An isoleucine in a helix of the target, a protein adenylyltransferase from Methanospirillum, was the most distinctive residue of the site: loops of the starting antibody Fv converged on its hydrophobic side chain. All structures and outcomes here were computed, and none was measured in an assay.

Target sequence: MTSAIKPEAIFSPLHQSLNVVKERYHVDKLAIFGSCARGDAHDDSDIDILVDFAPGADLLDLSGLKLYYEDIFGRAVDVVPRRAIREELRCNTCRCDRHMRKNFNI

Starting design: VH: EVKLVESGGGLVQPGGSLRLACATSGFTFSNFSLSWVRQPPGKALEWLGFIRRKRYGYTTEYSASVKGRFTISRDNSQSSLYLQMNTLRAEDSATYYCARNLNVAGQASDYWGQGTLVTVSA VL: DIVMTQSPSSLAVSAGEKVTMNCKSSQSVVYGNNGVQVLAWYQQKPGQSPKLLIYWVNVRDSGVPDRFTGSGSGTDFALTISSVQAEDLAVYYCKQSTSPHTFGGGTKLEIK

In silico complex, binder last:
Amino acid sequence: MTSAIKPEAIFSPLHQSLNVVKERYHVDKLAIFGSCARGDAHDDSDIDILVDFAPGADLLDLSGLKLYYEDIFGRAVDVVPRRAIREELRCNTCRCDRHMRKNFNI
Amino acid sequence: EVKLVESGGGLVQPGGSLRLACATSGFTFSNFSLSWVRQPPGKALEWLGFIRRKRYGYTTEYSASVKGRFTISRDNSQSSLYLQMNTLRAEDSATYYCARNLNVAGQASDYWGQGTLVTVSA
Amino acid sequence: DIVMTQSPSSLAVSAGEKVTMNCKSSQSVVYGNNGVQVLAWYQQKPGQSPKLLIYWVNVRDSGVPDRFTGSGSGTDFALTISSVQAEDLAVYYCKQSTSPHTFGGGTKLEIK
């Protein structure tokens, strides 16, 4: 796998880790989106993960989850909450445009 | 398109030193971790160590069998990986492979060179 | 170091048969405590360099035929070839990539 990253390469570790992240980071659901979901990701593409957090999640859960998956995948991971965790904790630097239109639930 | 080519193998006496090179092309070298793996004739593959990509500061890990004797390095301007082998022993006789590690595959090695033979013999 | 034990060490089957080979780790192959298993399978045909088949336990690398399936969890893993072809003559290695990385001893597959 030289230039294209198959969605299955992302799905398998996400599936394997789901119970851990639910407990540790108050995750409800995970999905992939962006170039990885479309099948046109390349060697240096970020991995884009869409997250539904459970009630009571905070910014530390968001940042912790990002670091957790960056450690697993060894590359940049962009964690985007589908809903605001809290208004004051909303991610203002995320690009949540048309990449959110196509995603694959875990 | 992705290529890795090992060189520098040969005959060396016990206690000697040898430097292997792995020339790469067809990918952005600094974005990948790279491994050295050896295989004695007729035997199993043995992982020797790897050097991490730019994101992780090019740090190294080694197997216990070679730690302290072998040094992995990279020259990112020449897209080249190196293995410096010191204090060689007969049991270091093997074909030596370099391989590219794929981060999104848990450091699985997706491309390999053809190997270079090292023979340590009196 | 995690010891990877493969079985059988060799086998011979007829083309079209189903083959399962096993890989057992001496301890968990989960990286850190994150729940994710770093287990791969490699094929080495006679006179060739190894080729990646399977990673993350069960994900086929690009261009690997569907007849190759990885499975397992905990310390017990398997590679299954659903209908063996003549070109599948090779030694198969499992590998774990925690710290340090280790290979199994290999399973040699011959076609009768």

Numbering is sequential along each chain. Binder residues are labelled heavy or light. The isoleucine, target I72, lay against light N34, V36 and W56, while heavy CDR-H2 reached target E70, G74 and R75. Each trial modified the incumbent, the best design so far, and was compared with it.

## Trial 1

Heavy R53S + heavy V104D + light Y31P replaced a CDR-H2 hydrogen bond donor to the target G74 backbone, a CDR-H3 valine against target I5 and R75, and a CDR-L1 tyrosine grazing target D71. Predicted affinity was essentially unchanged, and the incumbent stayed. Only heavy D104 retained even a marginal contact, with target G74. Light W56 exchanged target I72 for F73 and Q16, which may have offset the losses.

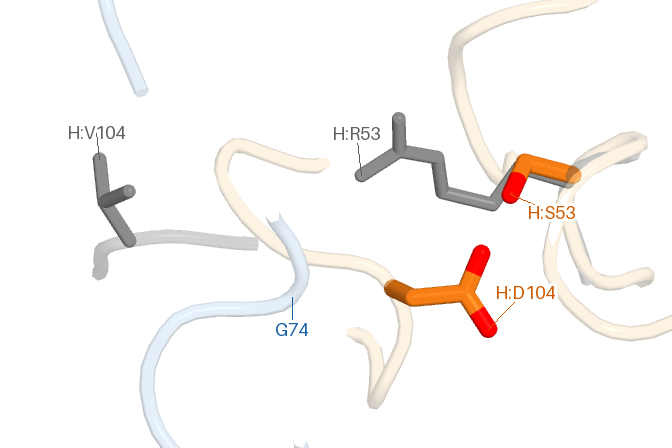
Heavy V104D and R53S near target G74, with the old binder laid onto the new pose (old side chains gray, new orange, target blue). These views use one predicted model apiece and draw its polar contacts as dashes; a bond that most other predictions lack is treated as absent in the text.

## Trial 2

Light G35S added a side chain in CDR-L1, where glycine had brushed target Q16 and V20. The variant underperformed in silico and gave no reliable pose. The loop may need glycine's small size or backbone freedom.

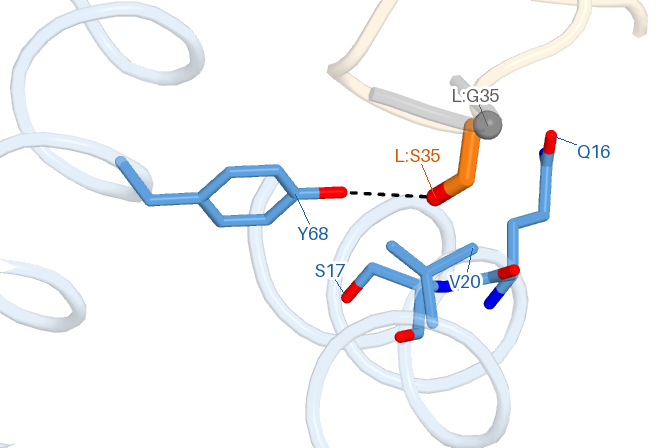
Light G35S with target Q16, S17, V20 and Y68.

## Trial 3

Heavy V104Y + light N58S enlarged the valine against target I5 and R75 and shortened a CDR-L2 asparagine hydrogen-bonded to target S12. Predicted affinity decreased. The complex could not be modelled with confidence, and neither substitution could be singled out.

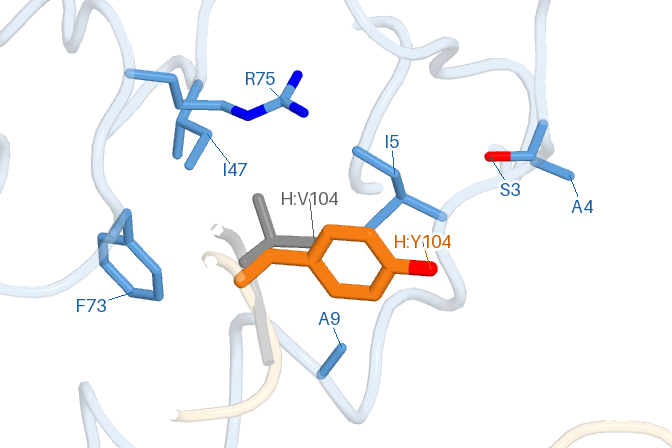
Heavy V104Y with target I5, A9, F73 and R75.

## Trial 4

Heavy R55Y + light G35D + light Y55H altered a CDR-H2 arginine salt-bridged to target E70, the glycine near target V20, and a framework tyrosine against target A9. This was a far poorer predicted binder, with no dependable pose. Light G35D was a plausible contributor, since even serine had been unfavorable there.

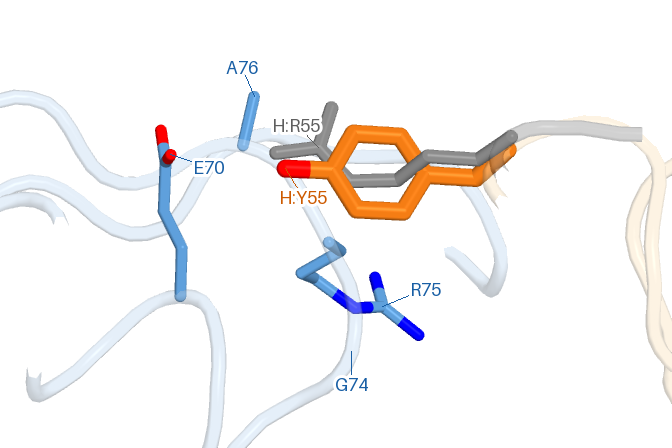
Heavy R55Y with target E70, G74 and R75.

## Trial 5

Heavy R53S + heavy L102K changed the arginine bonded to the target G74 backbone and a CDR-H3 leucine without steady contacts. The variant outperformed in silico and became the incumbent. Neither new residue held a target contact, but heavy Y56 now hydrogen-bonded to target D71, and heavy A105 met target I72 through packing and a backbone hydrogen bond. Some packing on target D43, G74 and R75 was lost. The benefit appeared indirect, perhaps from resettling of the heavy loops.

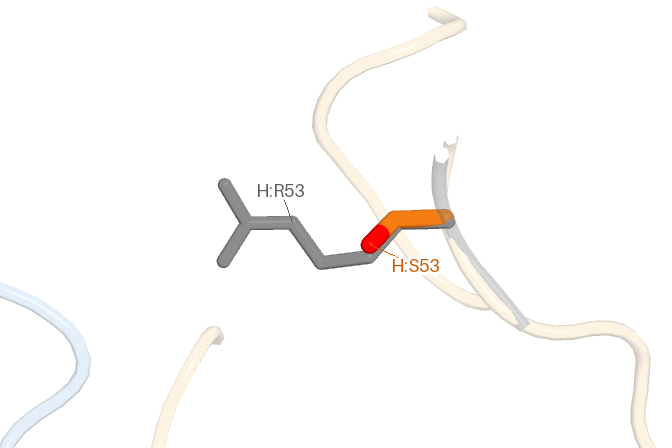
Heavy R53S, with the old binder laid onto the new pose and no target residue close enough to draw.

## Trial 6

Heavy R55T + light V59H + light R60Y replaced an arginine now just reaching target E70, a CDR-L2 valine against target E8 and A9, and its neighboring arginine, salt-bridged to E8 but close to target K6. Predicted affinity fell sharply, and the pose was uncertain. Removing two positive charges near target glutamates may have contributed.

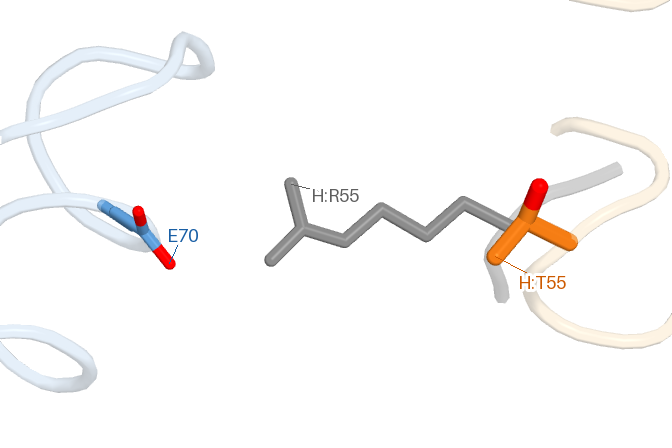
Heavy R55T near target E70, with the variant laid onto the earlier pose.

## Trial 7

Light V36G removed the CDR-L1 side chain resting on target P13 and I72. The design underperformed by a wide margin in silico. No convincing pose emerged, consistent with the loss of a hydrophobic contact bridging two target helices.

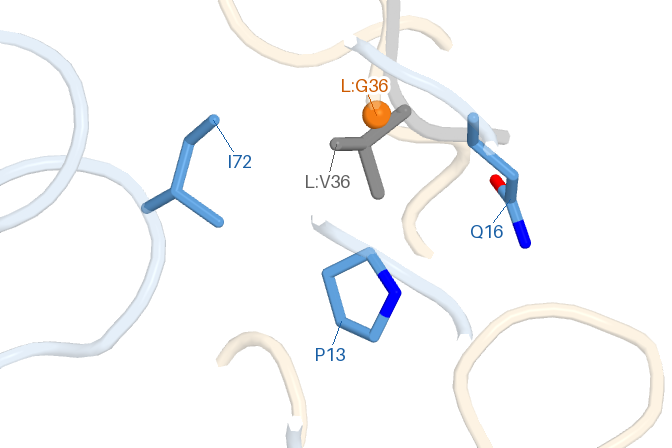
Light V36G with target P13, Q16 and I72.

## Trial 8

Light N33E + light N34P + light Y55F changed CDR-L1 asparagines with backbone hydrogen bonds to target R24 and Y68, respectively, and the tyrosine now skimming target A9. The result was a much poorer predicted binder whose placement was unresolved. Proline lacks a backbone NH and could have distorted the loop, although its effect was not isolated.

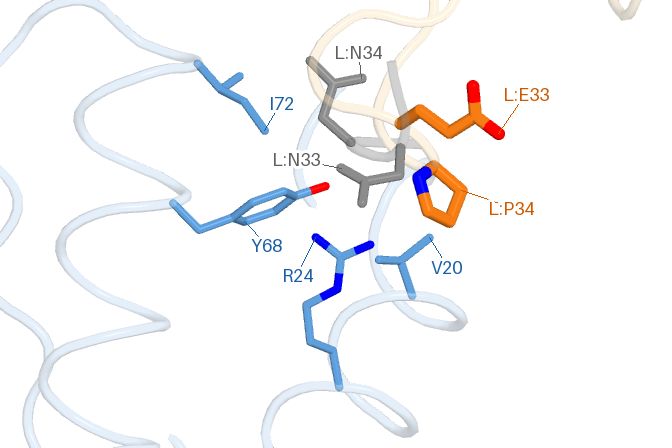
Light N34P and N33E with target V20, R24, Y68 and I72.

## Trial 9

Light Q37N shortened a CDR-L1 residue that held target Q16 through a backbone hydrogen bond. Predicted affinity increased, and the substitution was carried forward. Asparagine kept that bond and added a side-chain hydrogen bond to Q16. The shorter, less flexible amide probably suited the spacing better.

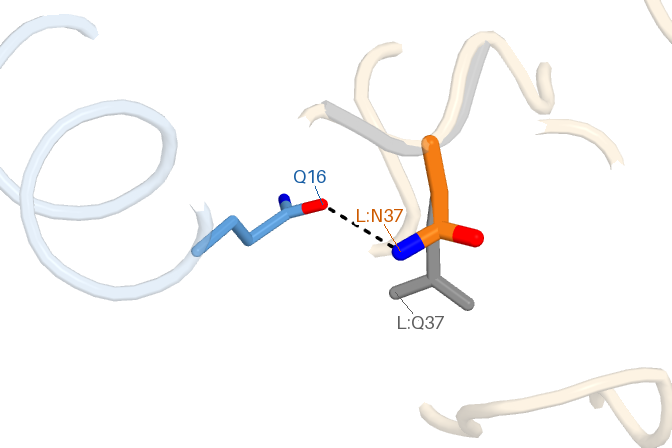
Light Q37N with target Q16.

## Trial 10

Heavy Y56F + light V36L + light D61K removed the hydroxyl bonded to target D71, enlarged the valine on target P13 and I72, and reversed a CDR-L2 charge at the fringe of target K6. The variant underperformed in silico. Heavy F56 had no steady contact, and although light L36 also reached target Q16, light N34 no longer lay against I72. Either the lost hydrogen bond or crowding in CDR-L1 could have been responsible.

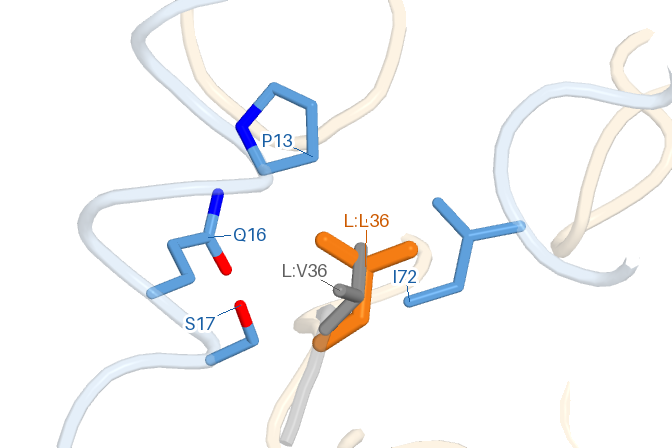
Light V36L with target P13, Q16, S17 and I72.

## Trial 11

Light V36T exchanged a methyl for a hydroxyl in the side chain contacting target P13 and I72. Predicted affinity decreased greatly, and no trustworthy pose was found. Threonine has nearly valine's shape, so the position appeared to need nonpolar character.

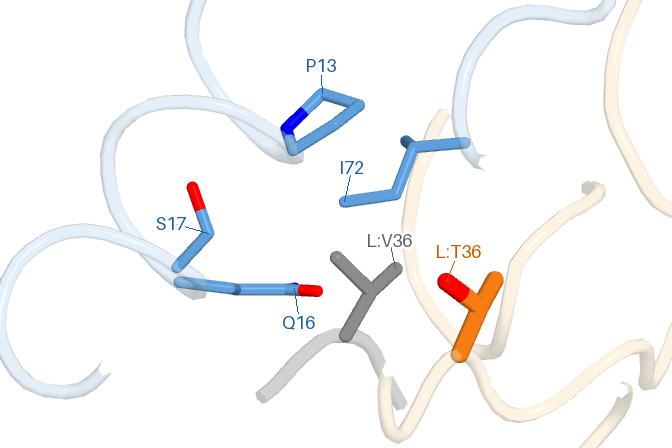
Light V36T with target P13, Q16, S17 and I72.

## Trial 12

Heavy V104A + light N34Y + light V36D altered a valine now grazing target I72 and F73, the asparagine on target Y68 and I72, and the valine on target P13 and I72. This design underperformed severely in silico and lacked a well-defined pose. Given the threonine result, a charge at light 36 was the likeliest cause.

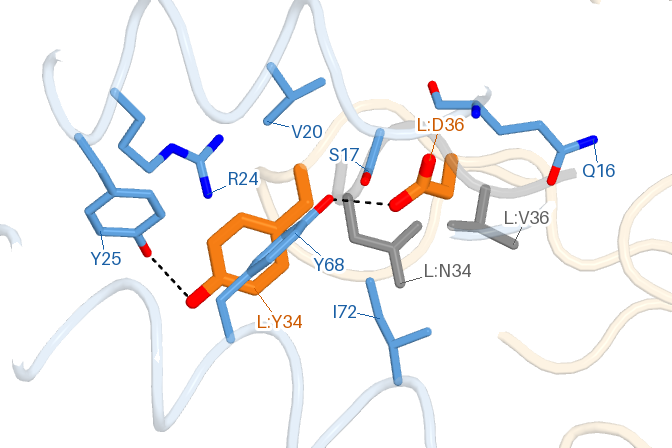
Light N34Y and V36D with target Q16, V20, Y68 and I72.

## Trial 13

Light N34D + light N37L + light N58T replaced asparagines hydrogen-bonded to target Y68, Q16 and S12, respectively. A far poorer predicted binder resulted, with no reliable placement. Leucine cannot form a side-chain hydrogen bond, and aspartate may have been repelled by target D71, but these effects were not separable.

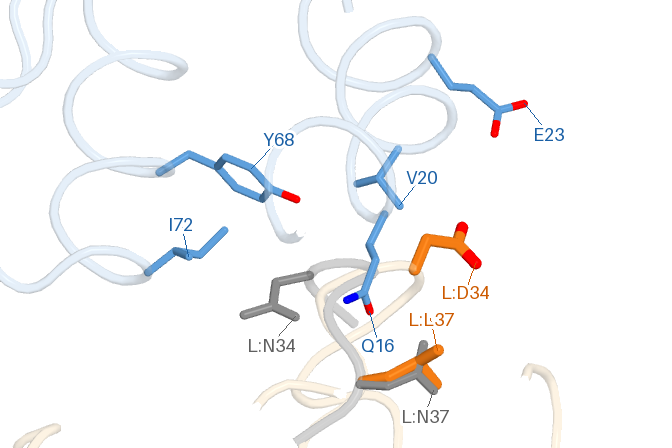
Light N34D and N37L with target Q16, Y68 and I72, with the variant laid onto the earlier pose.

## Trial 14

Heavy N31D + heavy A105E + light N58D put acids in place of a CDR-H1 residue without steady contacts, the alanine on target I72, and the asparagine bonded to target S12. Predicted affinity dropped steeply. Light D58 kept its bond, but heavy D31 and E105 held no contacts, and light W56 left I72. Added negative charge probably suited this acidic and hydrophobic surface poorly.

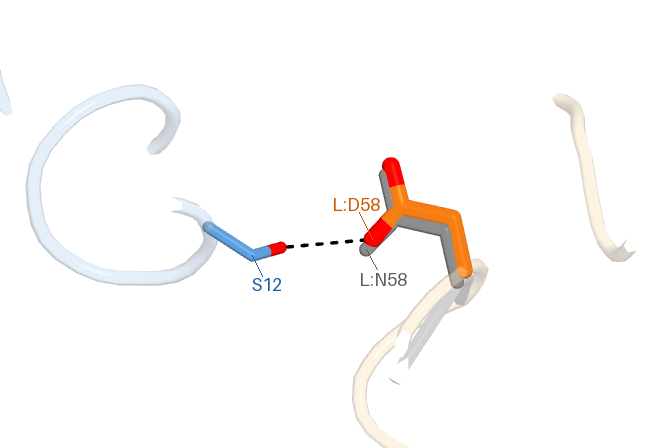
Light N58D with target S12.

## Trial 15

Light V36L, this time alone, lengthened the side chain on target P13 and I72. It was a much poorer predicted binder. Leucine kept both contacts and added target Q16, so the contacts did not explain the decline. Together with the glycine and threonine results, it suggested a requirement for valine's compact, nonpolar shape.

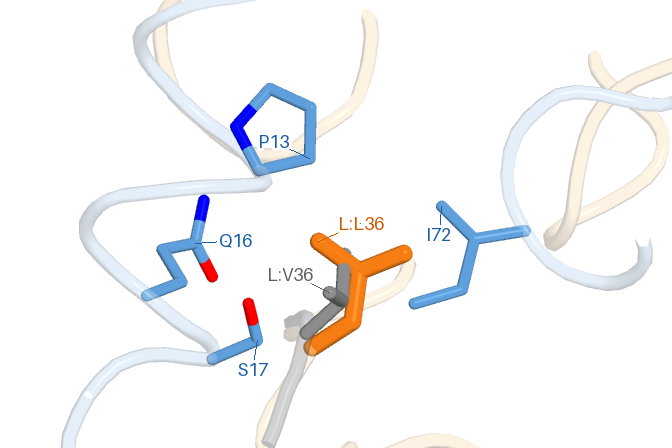
Light V36L with target P13, Q16, S17 and I72.

## Trial 16

Heavy R55Y + heavy K102L + light N34R replaced the arginine grazing target E70, restored leucine at a position without steady contacts, and lengthened the residue on target Y68 and I72. The variant outperformed in silico and became the incumbent. Heavy Y55 hydrogen-bonded to E70 and lay along target G74 and R75, while light R34 kept the asparagine's contacts and added a salt bridge to target D71. Heavy Y56 gained bonds to the target D71 and G74 backbone, although heavy A105 left I72 and light N58 lost target S12. Both the tyrosine and the arginine plausibly helped, but neither was tested alone. The presence of heavy R55Y suggested that its companions or background had caused the decline in trial 4.

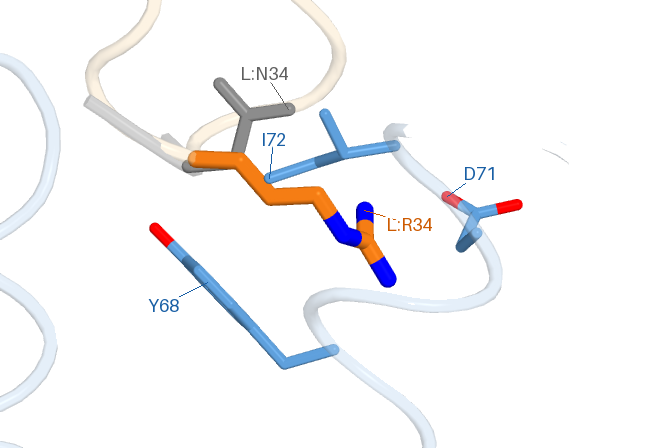
Light N34R with target Y68, D71 and I72.

## Trial 17

Heavy V104D + light R34N changed a valine now packed against target I5, I10, F73 and R75, and the arginine paired with target D71. Predicted affinity decreased markedly, and the pose became uncertain. Both residues had been tolerated in earlier designs, so the cost probably depended on the new arrangement, in which the pair would remove a salt bridge and put charge among hydrophobic side chains.

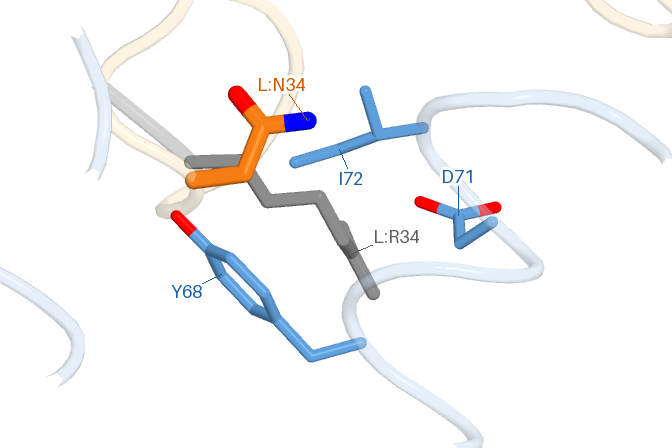
Light R34N with target Y68, D71 and I72.

## Trial 18

Heavy V104Y, now alone, enlarged the valine against target I5, I10, F73 and R75. The variant performed comparably in silico, and the incumbent was retained. Tyrosine packed on target I5 and A9 and formed a backbone hydrogen bond with F73, apparently an even trade. This pointed to light N58S or the earlier background as the problem in trial 3.

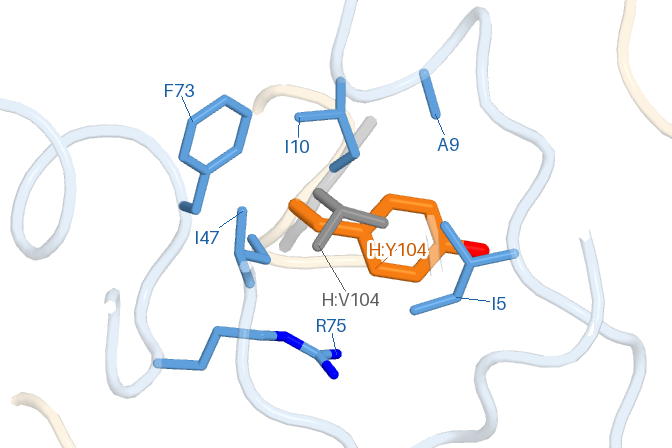
Heavy V104Y with target I5, A9, I10, F73 and R75.

## Final design and requirements of the site

The best design came from trial 16 and carried heavy R53S + heavy R55Y + light N34R + light Q37N. It was a far better predicted binder than the start, with a confidently modelled interface.

Final design: VH: EVKLVESGGGLVQPGGSLRLACATSGFTFSNFSLSWVRQPPGKALEWLGFIRSKYYGYTTEYSASVKGRFTISRDNSQSSLYLQMNTLRAEDSATYYCARNLNVAGQASDYWGQGTLVTVSA VL: DIVMTQSPSSLAVSAGEKVTMNCKSSQSVVYGNRGVNVLAWYQQKPGQSPKLLIYWVNVRDSGVPDRFTGSGSGTDFALTISSVQAEDLAVYYCKQSTSPHTFGGGTKLEIK

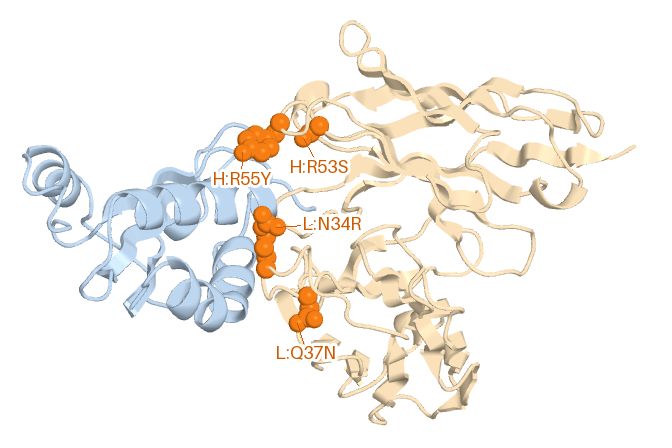
The final complex, with the target pale blue, the binder pale orange and side chains that differ from the start as orange spheres.

The predictions favored compact, nonpolar packing on target P13 and I72, supplied by valine at light 36 beside light W56, which was never varied. Around this core they favored glycine at light 35 and a short amide at light 37 for target Q16. With support only from combined substitutions, they also favored arginine at light 34 for target D71, tyrosines at heavy 55 and 56 for target E70 through R75, and serine at heavy 53. Heavy 104 accepted valine or tyrosine near target I5 and F73.

The predictions most clearly disfavored making light 36 smaller, larger or more polar, and adding a side chain at light 35. Less directly, they argued against new acidic residues facing target D71 and I72, and against removing the hydrogen bonds and salt bridges around the hydrophobic core.